# Reading an antibody interface on a bacterial ACT domain protein

The target, a bacterial ACT domain-containing protein: MEPIREVYVVLENKPGTAGQMFRVLKKKRISVYAVAMFIDFARLVVSDADKAVAALQEHGYQVESRTVLRVQLVNRAGALMEFTQKLGNAGINIDYLYGSLHEKEKKGTIIVEVDQPELAMKLFENDKLVESKQA

The starting antibody Fv: VH: QVQLVQSGAEVKKPGASVKVSCKAFGYTFTNYSIHWVRQAPGQGLEWVGWIEPGRGNKNYAQKFQGRVTMTRDTSISTAYMELSRLRSDDTAVYYCARPGGQGEGLGIWGQGTMVTVSS VL: DIQMTQSPSSVSASVGDRVTIACRASESIGDDLNWYQQRPGKAPQLLIYAASNLHSGVPSRFSGSGSGTDFTLTINSLQPEDFATYYCQQDWNLPYTFGGGTKLEIK

Here is the predicted structure of the unmutated complex.
Amino acid sequence: MEPIREVYVVLENKPGTAGQMFRVLKKKRISVYAVAMFIDFARLVVSDADKAVAALQEHGYQVESRTVLRVQLVNRAGALMEFTQKLGNAGINIDYLYGSLHEKEKKGTIIVEVDQPELAMKLFENDKLVESKQA
Amino acid sequence: QVQLVQSGAEVKKPGASVKVSCKAFGYTFTNYSIHWVRQAPGQGLEWVGWIEPGRGNKNYAQKFQGRVTMTRDTSISTAYMELSRLRSDDTAVYYCARPGGQGEGLGIWGQGTMVTVSS
Amino acid sequence: DIQMTQSPSSVSASVGDRVTIACRASESIGDDLNWYQQRPGKAPQLLIYAASNLHSGVPSRFSGSGSGTDFTLTINSLQPEDFATYYCQQDWNLPYTFGGGTKLEIK
Repeated sequence: MEPIREVYVVLENKPGTAGQMFRVLKKKRISVYAVAMFIDFARLVVSDADKAVAALQEHGYQVESRTVLRVQLVNRAGALMEFTQKLGNAGINIDYLYGSLHEKEKKGTIIVEVDQPELAMKLFENDKLVESKQA
Repeated sequence: QVQLVQSGAEVKKPGASVKVSCKAFGYTFTNYSIHWVRQAPGQGLEWVGWIEPGRGNKNYAQKFQGRVTMTRDTSISTAYMELSRLRSDDTAVYYCARPGGQGEGLGIWGQGTMVTVSS
Repeated sequence: DIQMTQSPSSVSASVGDRVTIACRASESIGDDLNWYQQRPGKAPQLLIYAASNLHSGVPSRFSGSGSGTDFTLTINSLQPEDFATYYCQQDWNLPYTFGGGTKLEIK
């Protein structure tokens, strides 16, 4: 697992707002690698977080960024349960997580925000449940 | 009401500097960028640059790079544009503007500030 | 820089007429084209954003169309208050650039 930048965008809850946001990113040639979108905000992992923040602010979005963990989780029954239980047993709180596990792929990508990211990275350093960040 | 109110008209000599203010009302100042656009008498519109008030991110048109400085004071919800080494062709009305909403064009404009540069 | 070319530079029309104004970009700008109205002595006012979306409070007699390099502002059934100068503007890339303007005059 590794630290990565996440972009948080406040959105108006009306038709077309998400499409306009993605139009801004597209014109700046910013790739979107992960997205979680809810009624009044989006969380994005993109190719260039600083460029994305600047472009969206230029166009009237409230935007911030933070560091989250990107996790390559093995795609098997119980893996997500084991991952989250191990964090909980270590006293690490999960504020949120999102991602997808494609049925036919051996691994999936999870984005997770925890209260103790350094401890979480150390906890899974040699765990076969997740891929380790390369030095 | 959402509005932008600019400082009054200025008359300057060539080589001087001018600082125009733009005070925001009716919204959270740090939520929207401020753009500066000028218009010479009888001519069209020319974009000068933008500033994001929260983090202070900014970008200037290359034509003004080195002569323009955009700043803000978030405690009084005010943006500033300073233009130095003034020339007669800097005579224009200077507008501040912000996006009308997310992903929209410039929907909220100040009333404009006339800057006259003459010897 | 992206050059924006408006045509015509002026047009004379009567109340009730249909008027079209053209704007061409020197390179593709997708849908990133805004239209502004400016009355004498006043700040510009946003009419259309993203080529075809009406800004809040803009009458439905205004419409925008086009994508890529060629864009059109249409005013159906002109009203007395519509006699003004109209500007297109791209926000595809910095610096933002404006067309030269189209002055709409009463015939």

The site centres on a helix bearing A54, Q57, E58 and H59 and the loop that follows, G60 to Q62. Nearby lie V10 to E12 and a basic patch that includes R23, K27 and K28. Target residues have no prefix, while antibody residues carry H: or L: for the heavy or light chain and are numbered sequentially along each.

Nothing here is measured in an assay: all structures and effects on binding are a model's predictions. Each variant is built on, and compared with, the best design so far, called the reference.

## The heavy chain along Q57 to G60

H:E52, in CDR-H2, rests against Q57. What does H:E52N, a shorter and neutral side chain, do there?

Result: The variant is less likely to bind, by the model. Its placement is too uncertain to read contacts from, but asparagine may offer Q57 too little surface.

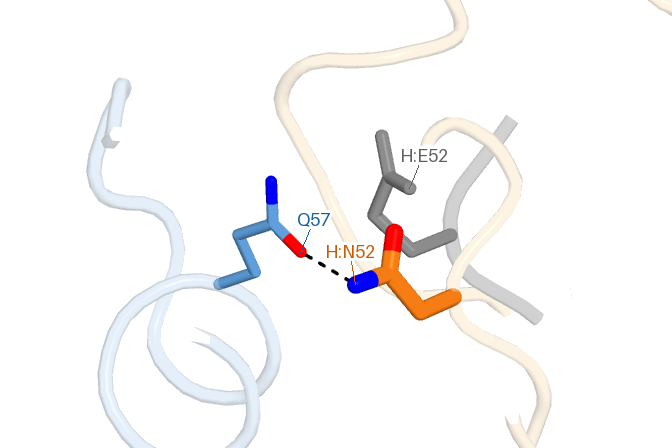
H:E52N beside Q57, with the old side chain gray, the new one orange and target residues blue. Only one of the repeated predictions is pictured each time, with dashes for its possible hydrogen bonds; the description keeps to bonds found in a majority of the models.

H:S33 hydrogen-bonds to the backbone of E58. How does H:S33T, which keeps the hydroxyl and adds a methyl group, compare?

Result: The predicted effect is negative, and no reliable structure emerges. So close to the target backbone, a branched side chain may lack room to aim its hydroxyl.

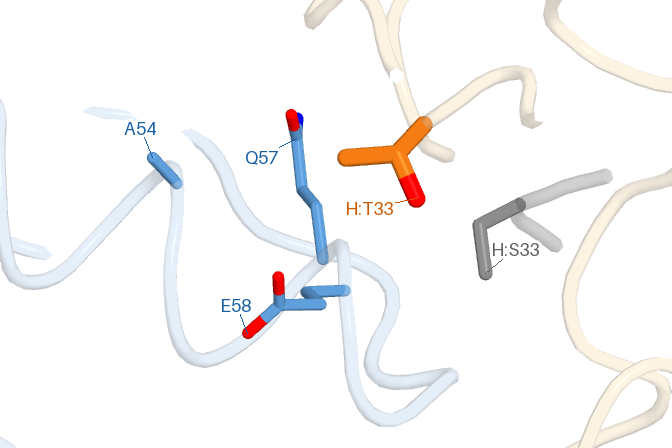
H:S33T with target residues A54, Q57 and E58.

The ring of H:Y32 lies against G60. What happens when H:Y32L makes this side chain aliphatic?

Result: The variant underperforms in silico, with its contacts unresolved. Glycine leaves the backbone exposed, and a flat ring plausibly covers it better than leucine does.

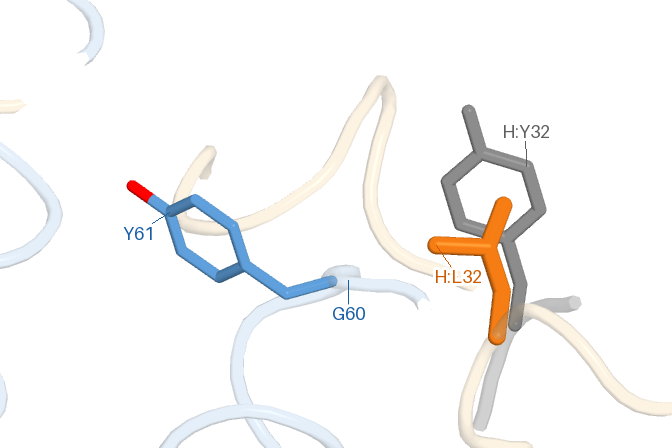
H:Y32L, overlaid on the reference pose, near G60 and Y61.

## CDR-L3 and CDR-H3

L:D91 hydrogen-bonds to K27 through its own backbone. What follows when L:D91L exchanges the acid for a hydrophobic group?

Result: The mutation is computed to be unfavorable. The model settles on no clear arrangement, though losing a negative charge beside a lysine is a reasonable explanation.

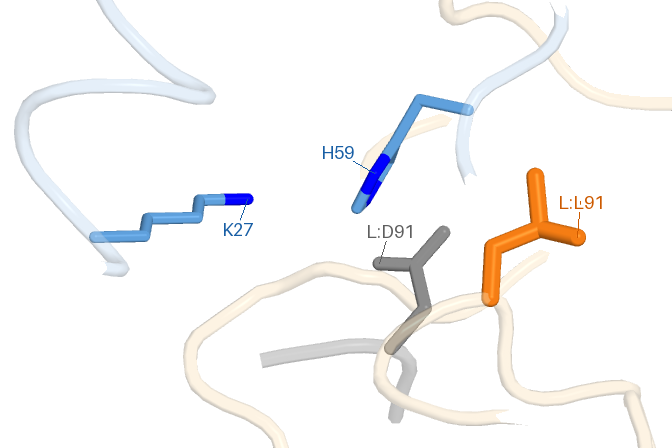
L:D91L with target residues K27 and H59.

H:G101 only grazes the target's H59. What is the effect of giving it a small side chain with H:G101S?

Result: By the model, binding becomes less likely. There are no dependable contacts to explain why; the loop may need glycine's flexibility or small size.

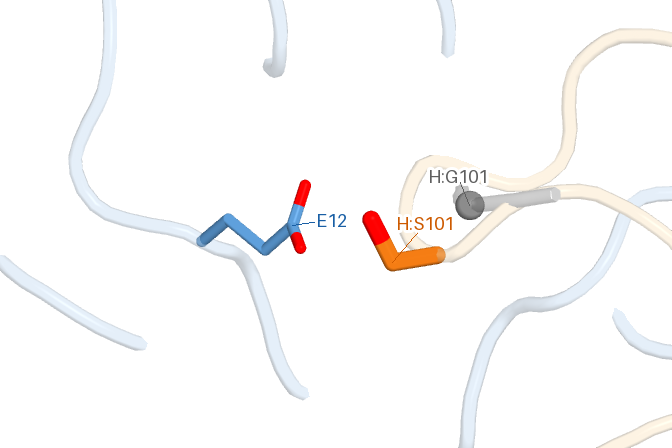
H:G101S, overlaid on the reference pose, near E12.

H:Q102 hydrogen-bonds to the backbone of V10 and E12 and nestles against L11, E12, G60 and Y61. How does the aromatic replacement H:Q102Y fare?

Result: It underperforms in silico and cannot be placed with confidence. Glutamine's slender amide can both donate and accept hydrogen bonds, in a geometry that a bulky ring probably cannot copy.

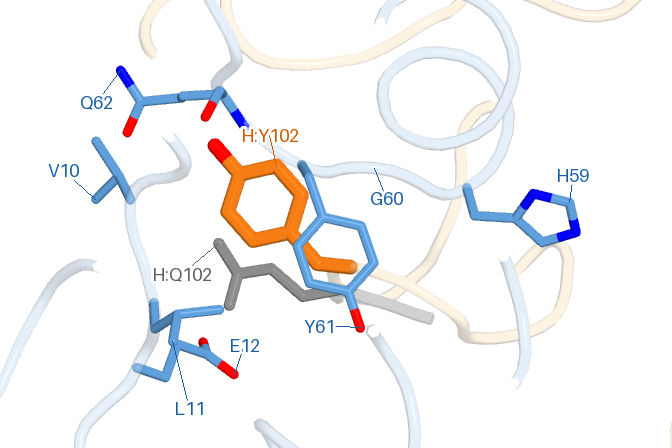
H:Q102Y, overlaid on the reference pose, among V10 to E12 and H59 to Q62.

Histidine is a smaller ring with both a donor and an acceptor. What does H:Q102H do in place of the glutamine that bonds to V10 and E12?

Result: The predicted effect is again negative, and the geometry again uncertain. Together, the two variants suggest that glutamine's reach and shape matter beyond its polarity.

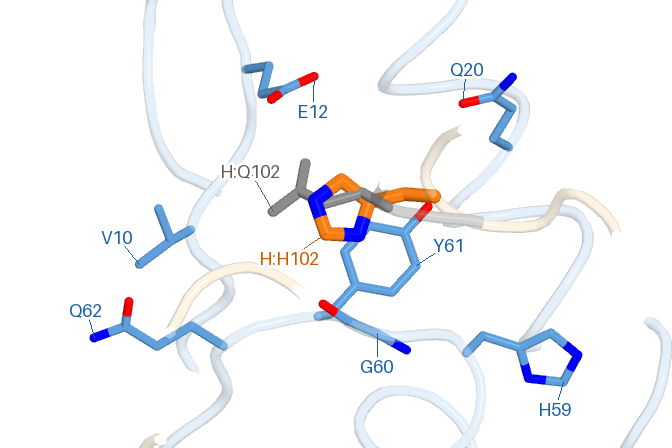
H:Q102H with V10, E12, Q20 and H59 to Q62.

## CDR-H2 and the light-chain surface

The reference is still the starting design, with H:E52 against Q57. What if H:E52Y puts a ring there?

Result: The variant outperforms in silico and becomes the reference. H:Y52 keeps the contact with Q57, and H:W50 now meets that residue too. Since asparagine also removes the charge and is unfavorable, the gain more likely comes from laying a broad surface against the glutamine.

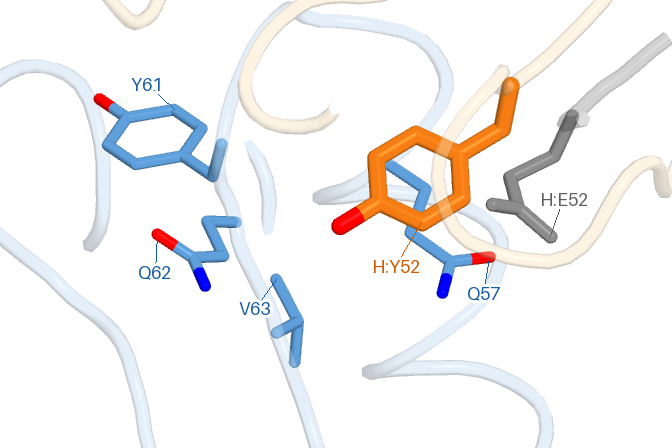
H:E52Y with Q57, Y61, Q62 and V63.

L:W92 leans on K27, while L:N93 only brushes K28. What comes of the paired mutations L:W92Y/L:N93D?

Result: The pair is computed to be favorable, and both are carried forward. L:Y92 still lies against K27, L:D93 stays at the fringe of K28, and L:D91 gains a salt bridge to K27. Extra negative charge may suit this basic patch, but neither mutation can be credited alone.

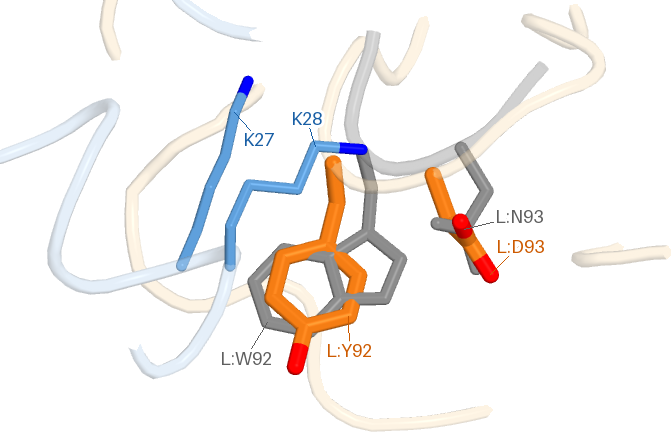
L:W92Y/L:N93D beside K27 and K28.

L:Y96 both presses against E58 and hydrogen-bonds to it. How does the interface respond to L:Y96L?

Result: The variant is far less likely to bind, by the model. Leucine hardly reaches E58, and contacts between H:S33 and E58, L:A50 and R23, and L:D91 and H59 loosen. New interactions appear, including a salt bridge from L:D31 to R23 and a backbone hydrogen bond from L:D91 to H59, but they apparently cannot replace tyrosine's hold on the glutamate.

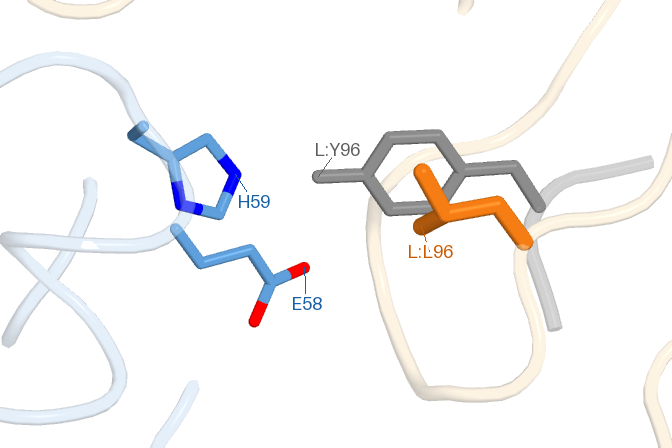
L:Y96L with target residues E58 and H59.

The framework residue L:Y49 makes only glancing contact with Q20. What does the larger ring of L:Y49W change?

Result: The predicted effect is neutral, and the reference keeps tyrosine. Tryptophan does settle against Q20, so added contact at this spot seems to be worth little.

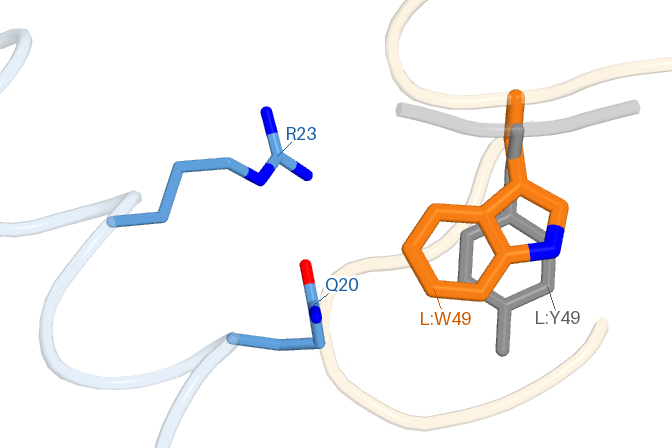
L:Y49W near Q20 and R23.

## CDR-H2 and the other loops

H:R55 skims Q57, V63 and E64. What happens when H:R55D shortens the side chain and reverses its charge?

Result: This variant is more likely to bind, by the model, and takes over as the reference. H:D55 hydrogen-bonds to Q57 and H:W50 gains contact with A54, although L:A50 loses its contact with R23. A short acceptor probably suits the Q57 amide better than a long, loosely placed arginine.

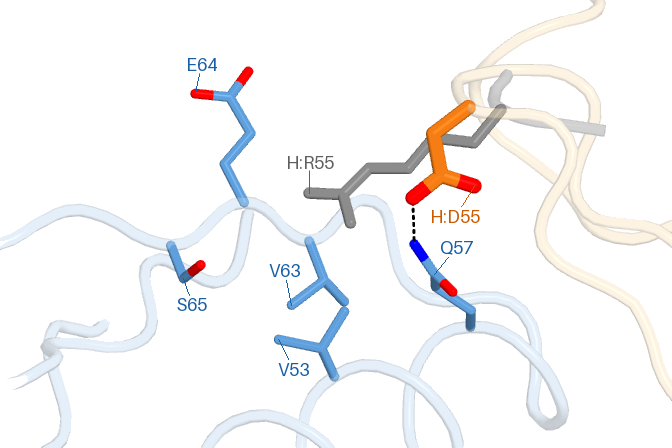
H:R55D with V53, Q57, V63, E64 and S65.

H:H35 hydrogen-bonds to the backbone of E58, and H:Y52 sits against Q57. How does H:H35Y/H:Y52R compare?

Result: It underperforms badly in silico and yields no trustworthy structure. Tyrosine may be too long for the backbone bond, and arginine gives up the ring beside Q57, but their shares cannot be separated.

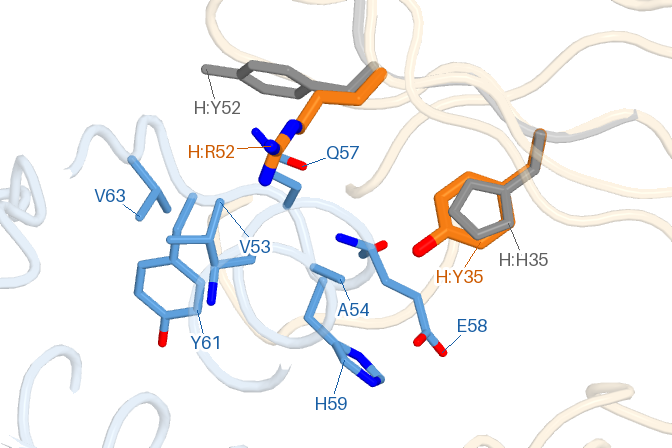
H:H35Y/H:Y52R, overlaid on the reference pose, with target residues including A54, Q57, E58 and H59.

H:N31 touches Q62, and L:D32 forms salt bridges with R23 and K27. What does H:N31V/L:D32E do?

Result: The prediction is essentially unchanged, so neither mutation is kept. Valine still touches Q62, and glutamate retains both bridges while fitting closer to R23; H:Q102 loses some contact with E12. Each replacement appears to do its predecessor's job, though opposing effects could cancel.

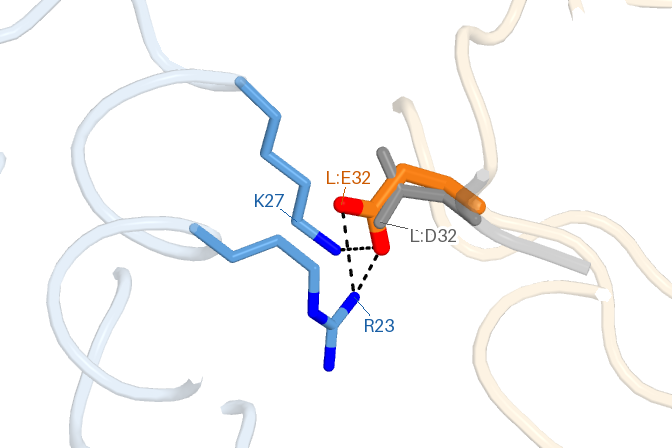
L:D32E with R23 and K27.

With the ring of H:Y52 lying against Q57, what follows from H:Y52P, a compact residue that constrains the backbone?

Result: The mutation is computed to be unfavorable. Proline scarcely reaches Q57, although neighbouring H:P53 now meets it. The H:D55 hydrogen bond disappears, as do the contacts of H:W50 with A54 and the close fit of H:S33 against E58. The likely cost is lost surface together with a shifted loop.

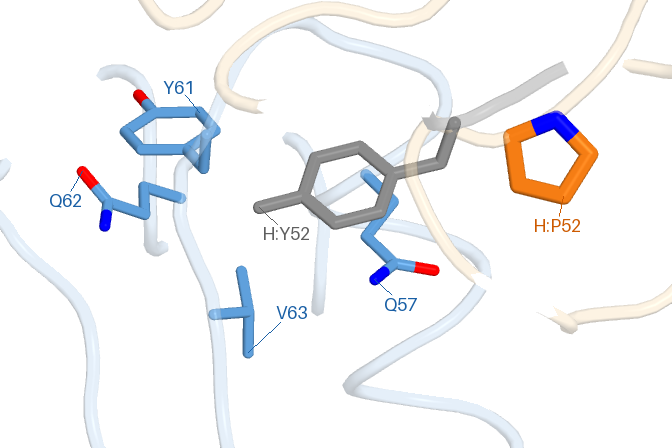
H:Y52P with Q57, Y61, Q62 and V63.

H:W50 spans A54, Q57 and E58. How does the smaller, more polar ring of H:W50H fare?

Result: The predicted effect is strongly negative. Histidine keeps only the E58 contact, which suggests that the full breadth of tryptophan is needed to cover this turn of helix.

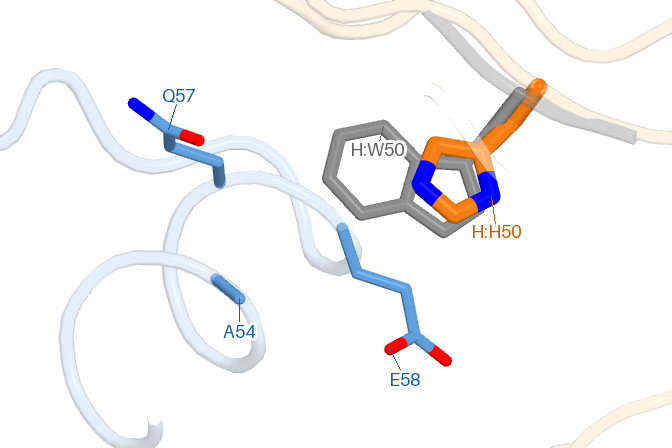
H:W50H with A54, Q57 and E58.

H:Y52 covers Q57, and H:G101 sits at the edge of H59. What is the effect of H:Y52D/H:G101L?

Result: By the model, binding is much less likely, and the complex is poorly defined. Neither mutation is isolated, but the outcome fits the earlier costs of a short side chain at H:52 and of replacing glycine at H:101.

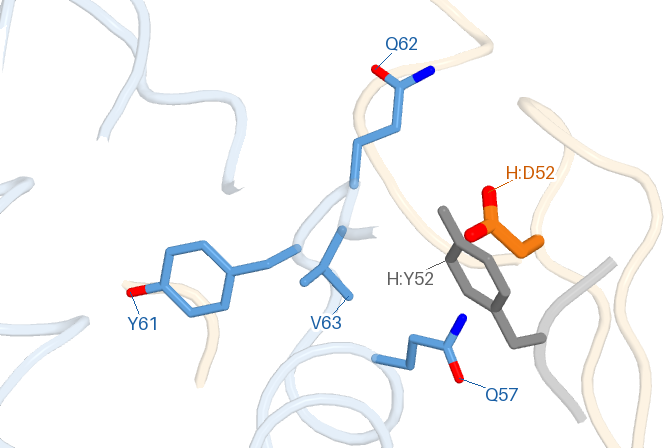
H:Y52D with Q57, Y61, Q62 and V63.

## The whole interface

The best design carries H:E52Y/H:R55D/L:W92Y/L:N93D. It far outperforms the start in silico, and its interface is predicted with confidence.

Its sequence: VH: QVQLVQSGAEVKKPGASVKVSCKAFGYTFTNYSIHWVRQAPGQGLEWVGWIYPGDGNKNYAQKFQGRVTMTRDTSISTAYMELSRLRSDDTAVYYCARPGGQGEGLGIWGQGTMVTVSS VL: DIQMTQSPSSVSASVGDRVTIACRASESIGDDLNWYQQRPGKAPQLLIYAASNLHSGVPSRFSGSGSGTDFTLTINSLQPEDFATYYCQQDYDLPYTFGGGTKLEIK

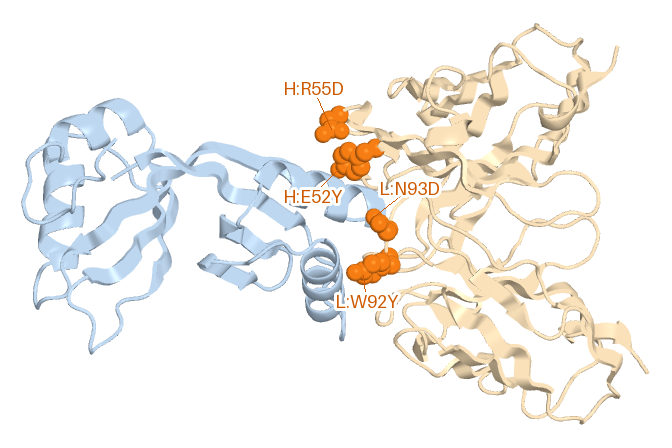
The final complex, with the target pale blue, the binder pale orange and side chains that differ from the start as orange spheres.

What, then, does this target want from a binder? Along A54, Q57 and E58, the predictions favor broad aromatic side chains supported by hydrogen bonds: tryptophan at H:50, tyrosine at H:52 and L:96, and aspartate at H:55. Where the target offers its backbone, they favor closely fitted residues, namely serine at H:33, glutamine at H:102 and tyrosine at H:32 over G60. Histidine at H:35 probably belongs with them, although it is changed only as part of a pair.

At the basic patch, the predictions favor acids: aspartate at L:91 and either aspartate or glutamate at L:32. L:Y92 and L:D93 are favored as a pair, with the tyrosine also hydrogen-bonding to R29 in the final model.

The predictions weigh most clearly against shrinking H:W50 or L:Y96. They also disfavor short side chains at H:52, rings at H:102, branching at H:33, leucine at H:32 or L:91, and replacing H:G101. Extra bulk beside Q20 brings no computed gain.